Target, a DUF6980 domain-containing protein from Rickettsiales: MSFCCGNMEYYVKENKEITYDIHLRYYGLKLADDDSGTVQQLFYCPWCGTKLPKSLELKWVQVLNEEYNIKDPIFDDADKIPSEFYTDEWWKKRDI

Starting antibody Fv, numbered sequentially along each chain: VH: EVQLVESGGGVVQPGGSLRLSCVASGFNFEFFDMNWVRQAPGKGLEWVAFVSHDGDDQYYAESVRGRFTISRDDSKNTVFLQMDSLRPEDTAIYYCAKTPNFPFSGRYLSFFSHWGQGTLVTVSS VL: QSALTQPASVSGSPGQSITISCTGTTSQNADLASISWYQQHPGKAPKAIIFDVSRRRSGISNRFSGSKFGNTASLTISGLQAEDEADYYCAAKGGNGRFLFGGGTKVTVL

Co-folded model of the target and the binder:
């Protein structure tokens, strides 16, 4: 996997200020380690300015519903989610 | 179905120790943060401890800090609570709880989506 | 020392609406944007009913609704029914990676 720049790659690996959720392609800024645990979504890299790819949280829910008839992945259907949906596999093989 | 099954509760004297276990099934355990929440008889809910999905972060209620240790073993789908220096006020039903670990509206959801049925710990004077 | 204050009890007659308040303070760092609500019947584990202030868990009646105004979150139960008689807790994310529960509200259906 390639990141937009070396700084993004470094900080994603450190996982202190920046979080990257690979199965949702979701970049976040941790607003306070000692506070509410709030994560603000990033839309641009703060170092190189590159626009980050669109995050997939809505698409994830949509594909699970459409292809697997999974309507409630957080509660009633949490046990039915195929393992690929916890990796980048599901969105890479679908060219999303 | 998601299941969380607590065990290891019992009766112990003040100053004693117990180790609680919570065996999880029906989800990819390694991707989810886990918690212990307790409820003293006739009282409300009190959050006790948190362990992150990667095991790197642990947080504790002030009432148990330094006495309780949360840990996880992903190969066994199990979260543990080691309780040392037990006091009568630690008497409670101890629940294991799972968070959904999913972002919504720029925030990760921070609530307890699934609960076990609990295990009773009694610290008799 | 509860960071979230709830009334100890609320009662209503069948068919009425009741509201349970959950009030935080800025000095206790409760994140009211993360408010969730739990229903607990006697002898049972708590069950999440509302999360993210106002979102209902799938399968929860639309008679349950959540809202927030200022430093107070509210759970409203409309069309009160006998099975709604239970204890209700609010919870929020707090500082230092902690979770905070309200003291609980016993709902009685008259």
């Amino acid at each position: 996997m390639s990141f937009c720049c070396g700084n993004m790659e470094y900080y994603v690996k450190e996982n202190k200020e920046i979080t990257y959720d690979i199965h949702l392609r979701y970049y976040g800024l941790k607003l306070a380690d000692d506070d509410s645990g709030t994560v603000q979504q990033l839309f641009y890299c703060p170092w190189c300015g590159t626009k980050l790819p669109k995050s997939l949280e809505l698409k994830w829910v949509q594909v699970l519903n459409e292809e697997y008839n999974i309507k409630d992945p957080i509660f009633d259907d949490a046990d039915k989610i195929p393992s690929e949906f916890y990796t980048d596999e599901w969105w890479k093989k679908r060219d999303i | 179905e998601v299941q969380l099954v607590e065990s290891g509760g019992g009766v112990v004297q003040p100053g004693g120790s117990l180790r609680l276990s919570c065996v999880a099934s029906g989800f990819n355990f390694e991707f989810f943060d886990m918690n212990w929440v307790r409820q003293a008889p006739g009282k409300g809910l009190e959050w006790v401890a948190f362990v992150s999905h990667d095991g790197d972060d642990q947080y504790y209620a002030e009432s148990v800090r330094g006495r309780f240790t949360i840990s996880r073993d992903d190969s066994k789908n199990t979260v543990f609570l080691q309780m040392d220096s037990l006091r009568p006020e630690d008497t409670a039903i101890y629940y294991c709880a799972k968070t959904p670990n999913f972002p919504f509206s720029g925030r990760y959801l921070s609530f307890f989506s699934h609960w076990g049925q609990g295990t009773l710990v009694t610290v008799s004077s | 020392q509860s960071a979230l204050t709830q009334p100890a009890s609320v009662s209503g007659s069948p068919g009425q609406s009741i509201t349970i308040s959950c009030t935080g303070t800025t000095s206790q760092n409760a994140d009211l944007a993360s408010i969730s609500w739990y229903q607990q019947h006697p002898g049972k584990a708590p069950k999440a009913i509302i999360f993210d202030v106002s979102r209902r868990r799938s399968g929860i009646s639309n008679r349950f609704s959540g809202s927030k105004f200022g430093n107070t979150a509210s759970l409203t139960i409309s069309g009160l029914q006998a099975e709604d008689e239970a204890d209700y807790y609010c919870a929020a994310k707090g500082g230092n990676g902690r979770f905070l529960f309200g003291g609980g509200t016993k709902v009685t259906v008259l």

All structures and binding outcomes described here were computed, and none was measured.

## Round 1

Once heavy-chain Asn28His and light-chain Asn29Gly and Arg98Glu were in the sequence, predicted affinity was higher than that of the starting design. Heavy-chain Asn28 had rested against target Tyr86. The histidine kept that contact, added packing against target Ser83, and hydrogen-bonded to the backbone of Ile81 and Ser83. Neither light-chain position touched the target steadily, so the polar histidine ring was the likeliest contributor, although it was not tested alone. All three edits were carried forward.

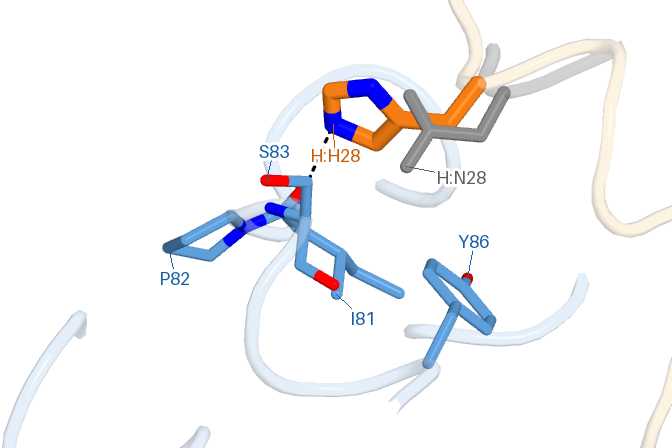
Heavy-chain Asn28His, with the old side chain in gray, the new one in orange, and target Ile81, Pro82, Ser83 and Tyr86 in blue. The close-ups each come from a single predicted structure, whose polar contacts are dashed; some don't hold up in repeat predictions, and the text doesn't count them.

## Round 2

Binding-wise, the light-chain Asp31Asn and Gly95Lys variant was predicted to be essentially unchanged. Position 31 went from grazing target Thr38 to grazing Ser36 as well, and the new lysine only brushed target Asp34, forming no salt bridge. Neither edit was kept.

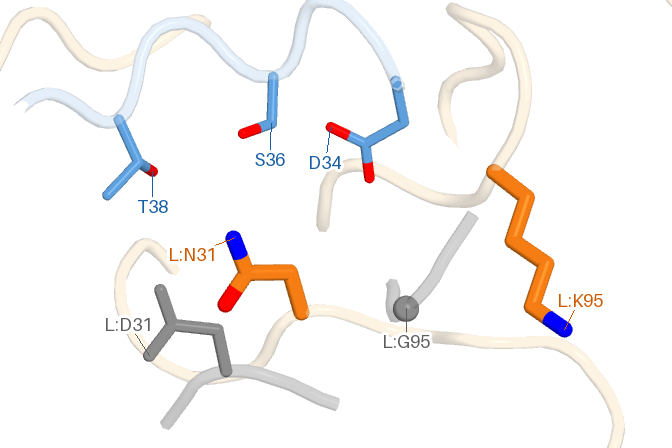
Light-chain Asp31Asn and Gly95Lys beside target Asp34, Ser36 and Thr38.

## Round 3

The affinity of the heavy-chain His28Leu, Tyr108Gly and His114Asp variant was estimated to be far lower than that of the running best. No reliable complex could be modelled. Besides removing the hydrogen-bonding His28, the edits stripped away two other heavy-chain rings: Tyr108 had bonded to target Asp21 and lain against Tyr26, while His114 had engaged target Phe75 through packing and a hydrogen bond to its backbone. Any of these losses could have mattered.

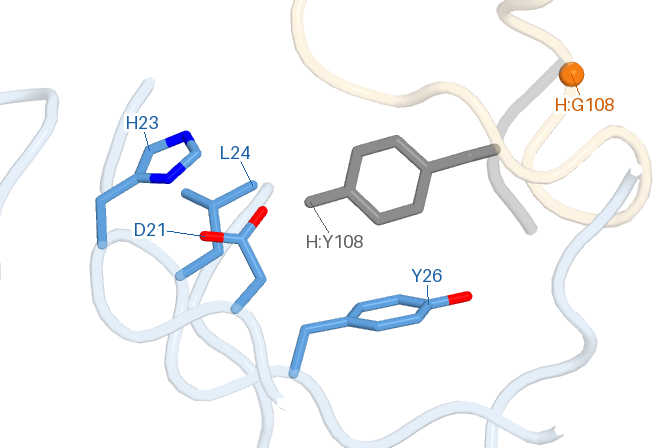
Heavy-chain Tyr108Gly, overlaid on the earlier pose, with target Asp21, His23, Leu24 and Tyr26.

## Round 4

Heavy-chain Gly106Asn with light-chain Asp31Asn gave a much worse predicted binder. The glycine backbone had hydrogen-bonded to target Tyr26 and Gln41, whereas its replacement only skimmed Tyr26, Gly37 and Val39. Heavy-chain Phe102 also lost target Val61 and Ile74. The light-chain edit cost only a marginal contact and had been tolerated in round 2, suggesting that CDR-H3, as it then stood, accommodated the asparagine poorly.

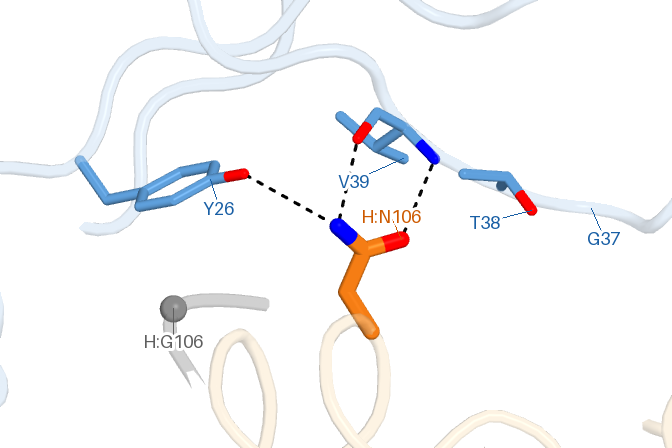
Heavy-chain Gly106Asn, with the old binder overlaid on the new pose, near target Tyr26, Gly37, Thr38 and Val39.

## Round 5

With light-chain Arg57His and Asn96Leu in the sequence, computed affinity fell sharply. Light-chain Arg57 had lain against target Phe75 and formed a salt bridge with Asp76; the shorter, mostly neutral histidine scarcely reached Asp76. Light-chain position 96 stayed at the fringe of target Asp34, so losing the arginine was the more plausible cause.

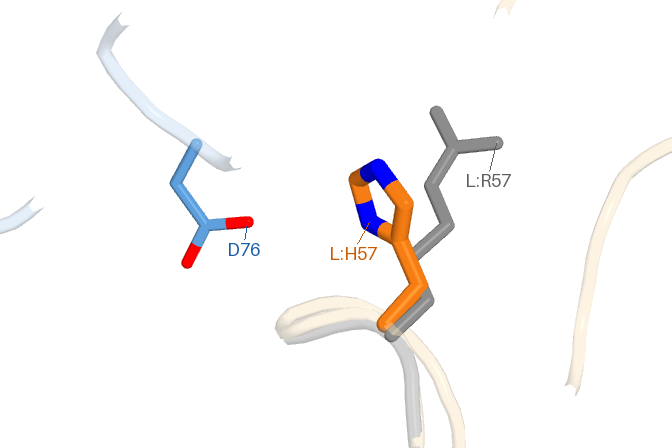
Light-chain Arg57His, with the old binder overlaid on the new pose, beside target Asp76.

## Round 6

In modelled binding, the heavy-chain Phe102Trp and Gly106Asn variant was severely impaired, with no dependable bound structure. Heavy-chain Phe102 had nestled among target Leu24, Glu57, Trp60, Val61 and Ile74, where a larger ring may not have fitted. However, Gly106Asn had also accompanied the drop in round 4, so the tryptophan could not be singled out.

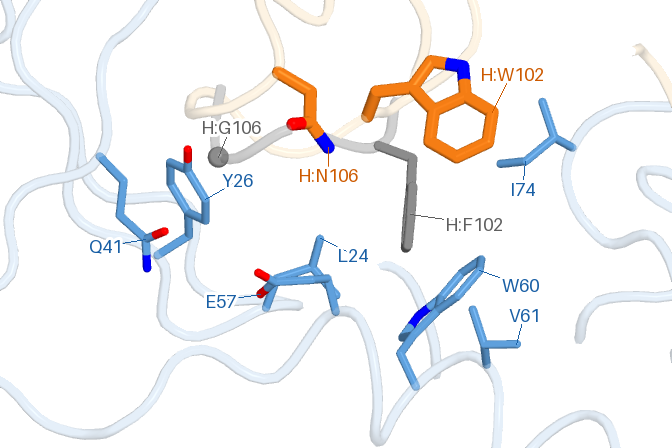
Heavy-chain Phe102Trp and Gly106Asn, overlaid on the earlier pose, with target Leu24, Tyr26, Gln41, Glu57, Trp60, Val61 and Ile74.

## Round 7

The heavy-chain Tyr59Ala and Ser113His variant's affinity was estimated to be far below that of the running best, and its placement on the target was uncertain. The tyrosine had packed against target Asp34 and Asp35 and hydrogen-bonded to the latter, a role alanine could hardly fill. The small serine had sat against target Phe75, where histidine may have caused crowding.

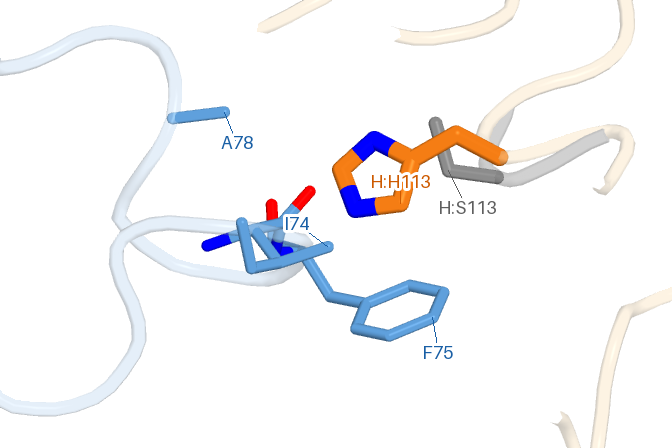
Heavy-chain Ser113His, overlaid on the earlier pose, with target Ile74, Phe75 and Ala78.

## Round 8

Heavy-chain Pro100Trp with Arg107Ile gave a better predicted binder. The proline had touched only target Ile74, whereas the broad tryptophan ring reached Trp60 as well. Position 107 gave up a backbone hydrogen bond to target Tyr26. Heavy-chain Phe102 moved from target Leu24, Glu57 and Trp60 to His23, while heavy-chain Pro103 and Phe111 gained target Asp21 and Ile74, respectively. Fuller coverage of the hydrophobic surface may explain the gain, but the edits were not separated. Both were carried forward.

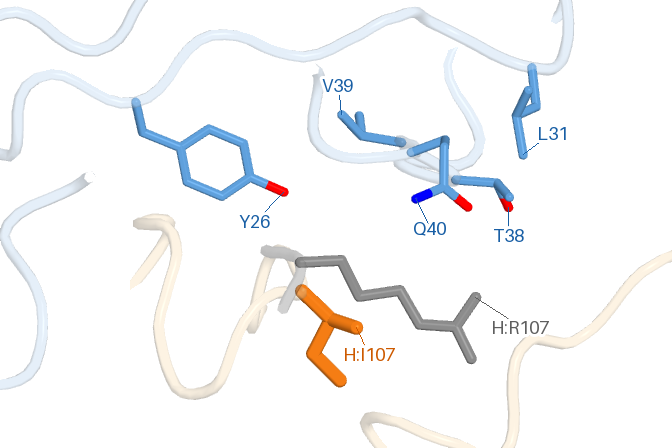
Heavy-chain Arg107Ile with target Tyr26, Leu31, Thr38, Val39 and Gln40.

## Round 9

Once heavy-chain Gly26Tyr and His114Trp were in place, expected affinity was about the same. The tyrosine, like the glycine before it, only brushed target Asp79. The tryptophan still leaned on target Phe75 but lacked the histidine's hydrogen bond, suggesting that ring packing could suffice here. Neither edit was kept.

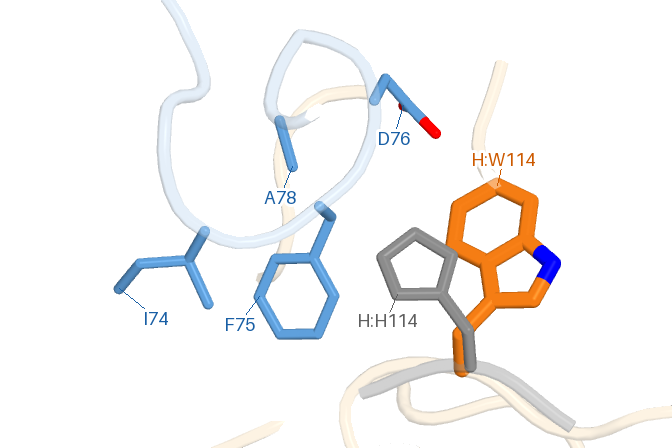
Heavy-chain His114Trp with target Ile74, Phe75, Asp76 and Ala78.

## Round 10

Binding-wise, the variant with heavy-chain Phe31Trp and light-chain Gly94Asn and Gly97Arg was predicted to be greatly impaired. Heavy-chain position 31 kept target Tyr86 but lost Thr87, and heavy-chain His28 lost its bonds to target Ile81 and Ser83, possibly displaced by the bulkier ring. Light-chain position 94 remained marginal, and a new salt bridge from light-chain Arg97 to target Asp35 did not compensate. Replacing the flexible glycines may also have strained CDR-L3.

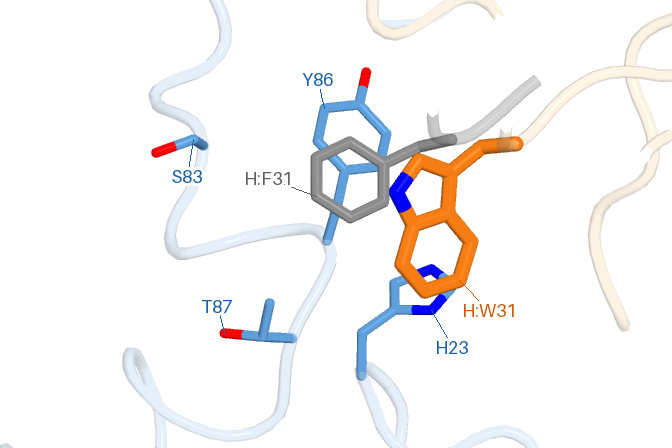
Heavy-chain Phe31Trp with target His23, Ser83, Tyr86 and Thr87.

## Round 11

The affinity of the heavy-chain Phe111Ile and light-chain Ser58Arg variant was estimated to be lower than that of the running best. The phenylalanine had spanned target Ile74 and Phe75, but isoleucine reached only Phe75. The arginine kept the serine's contact with target Asp72 and added Lys71, without forming a salt bridge. Reduced hydrophobic coverage or the approach of like charges could account for the decline.

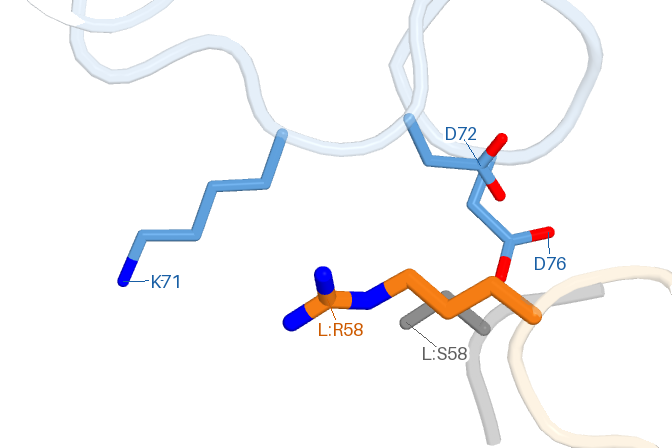
Light-chain Ser58Arg with target Lys71, Asp72 and Asp76.

## Round 12

Heavy-chain Ser105Gly with Gly106Asn yielded a better binder in the predictions. The serine had only grazed target Glu57, whereas the new glycine's backbone hydrogen-bonded to Tyr26 and Glu57. Position 106 exchanged its bond to target Tyr26 for bonds to the backbone of Val39 and Gln41. Heavy-chain Phe104 and Tyr108 also gained target Leu58 and Thr19, respectively.

The contrast with rounds 4 and 6 suggested that the asparagine depended on its surroundings. An adjacent glycine may have supplied the flexibility it needed, although the round 8 edits had also altered this loop. Both new edits were carried forward.

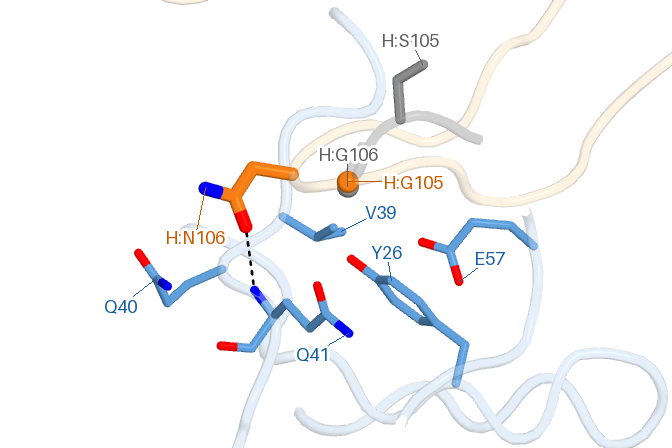
Heavy-chain Ser105Gly and Gly106Asn, with the old binder overlaid on the new pose, near target Tyr26, Val39, Gln40, Gln41 and Glu57.

## Round 13

Once heavy-chain Phe102Leu and light-chain Leu32Val were introduced, predicted affinity was much lower. The phenylalanine had lain against target His23 and Tyr86, while its replacement met only Leu24, and heavy-chain Gly105 lost its bond to target Glu57. The light-chain position made no lasting contact in either form, pointing to the missing aromatic ring as the likelier cause.

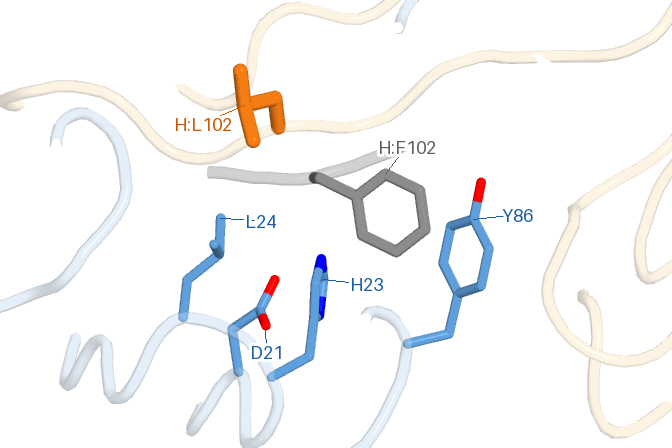
Heavy-chain Phe102Leu with target Asp21, His23, Leu24 and Tyr86.

## Round 14

In computed binding, the heavy-chain Ile107His and light-chain Ser34Thr variant was impaired. The isoleucine had rested against target Gly37, whereas the more polar histidine only skimmed Tyr26, Gly37 and Val39. The threonine lost the serine's faint contact with target Ser36. Looser packing along this stretch may have outweighed a new backbone bond between light-chain Asn96 and target Asp34.

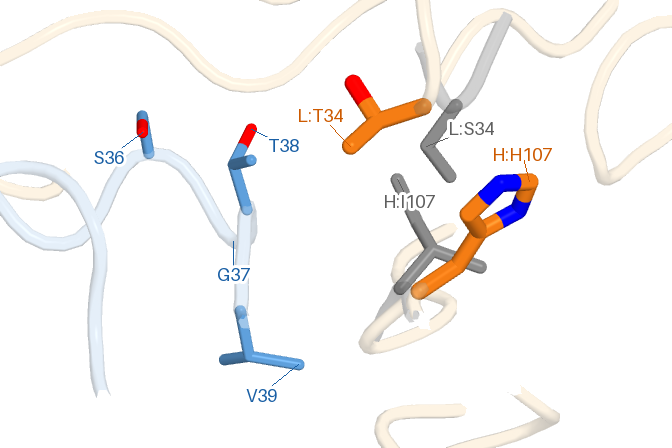
Heavy-chain Ile107His and light-chain Ser34Thr with target Ser36, Gly37, Thr38 and Val39.

## Round 15

The heavy-chain Phe31Ile and light-chain Arg57Leu variant's affinity was estimated to be far lower than that of the running best, and no credible binding mode emerged. The edits removed the ring that had covered target Tyr86 and Thr87 and the charge that had paired with target Asp76. Either loss was a plausible cause, consistent with rounds 5 and 10.

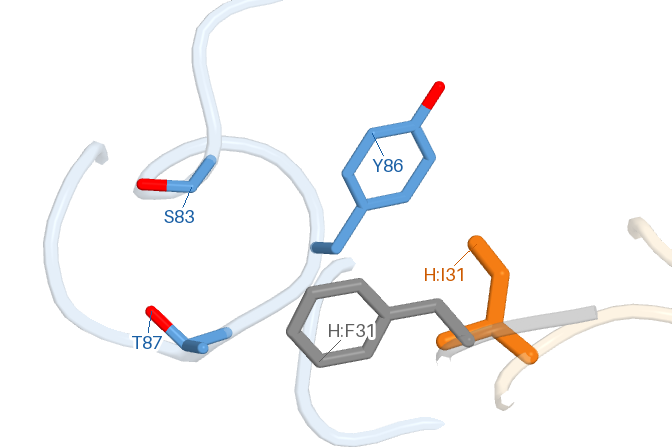
Heavy-chain Phe31Ile with target Ser83, Tyr86 and Thr87.

## Final design and target preferences

The round 12 design was the best overall and was predicted to bind far better than the start, with a confidently modelled interface. It carried heavy-chain Asn28His, Pro100Trp, Ser105Gly, Gly106Asn and Arg107Ile, and light-chain Asn29Gly and Arg98Glu.

Final sequence: VH: EVQLVESGGGVVQPGGSLRLSCVASGFHFEFFDMNWVRQAPGKGLEWVAFVSHDGDDQYYAESVRGRFTISRDDSKNTVFLQMDSLRPEDTAIYYCAKTWNFPFGNIYLSFFSHWGQGTLVTVSS VL: QSALTQPASVSGSPGQSITISCTGTTSQGADLASISWYQQHPGKAPKAIIFDVSRRRSGISNRFSGSKFGNTASLTISGLQAEDEADYYCAAKGGNGEFLFGGGTKVTVL

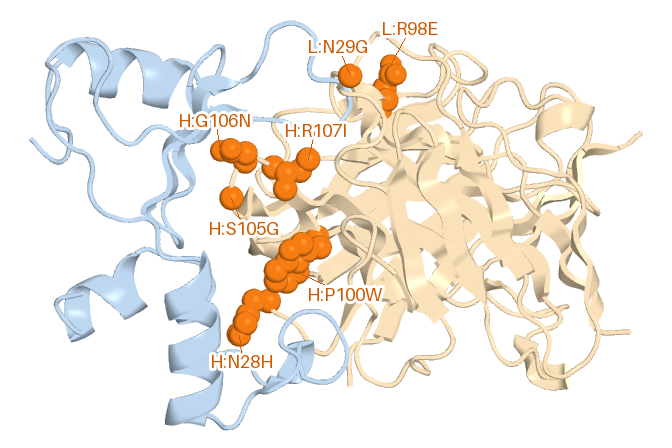
The final complex, with the target in pale blue, the binder in pale orange, and side chains that differ from the start as orange spheres.

Because edits always came in groups, the preferences of single positions remained inferences. The predictions favored aromatic coverage of target Trp60, Ile74 and Phe75 by heavy-chain Trp100, Phe111 and a ring at 114, with light-chain Arg57 supplying a positive charge for target Asp76. Around target Tyr86, they favored phenylalanine at heavy-chain 31 and 102 and a hydrogen-bonding histidine at 28. Along target Tyr26 and Gly37 to Gln41, they favored flexible heavy-chain Gly105 paired with polar Asn106, followed by hydrophobic Ile107 and aromatic Tyr108.

The predictions disfavored variants that enlarged or removed the rings at heavy-chain 31 and 102, removed those at 59, 108 or 111, enlarged Ser113, or introduced Asn106 into the original loop. They also disfavored those lacking light-chain Arg57, and showed no net benefit in variants that added positive residues near the acidic edges of the target site.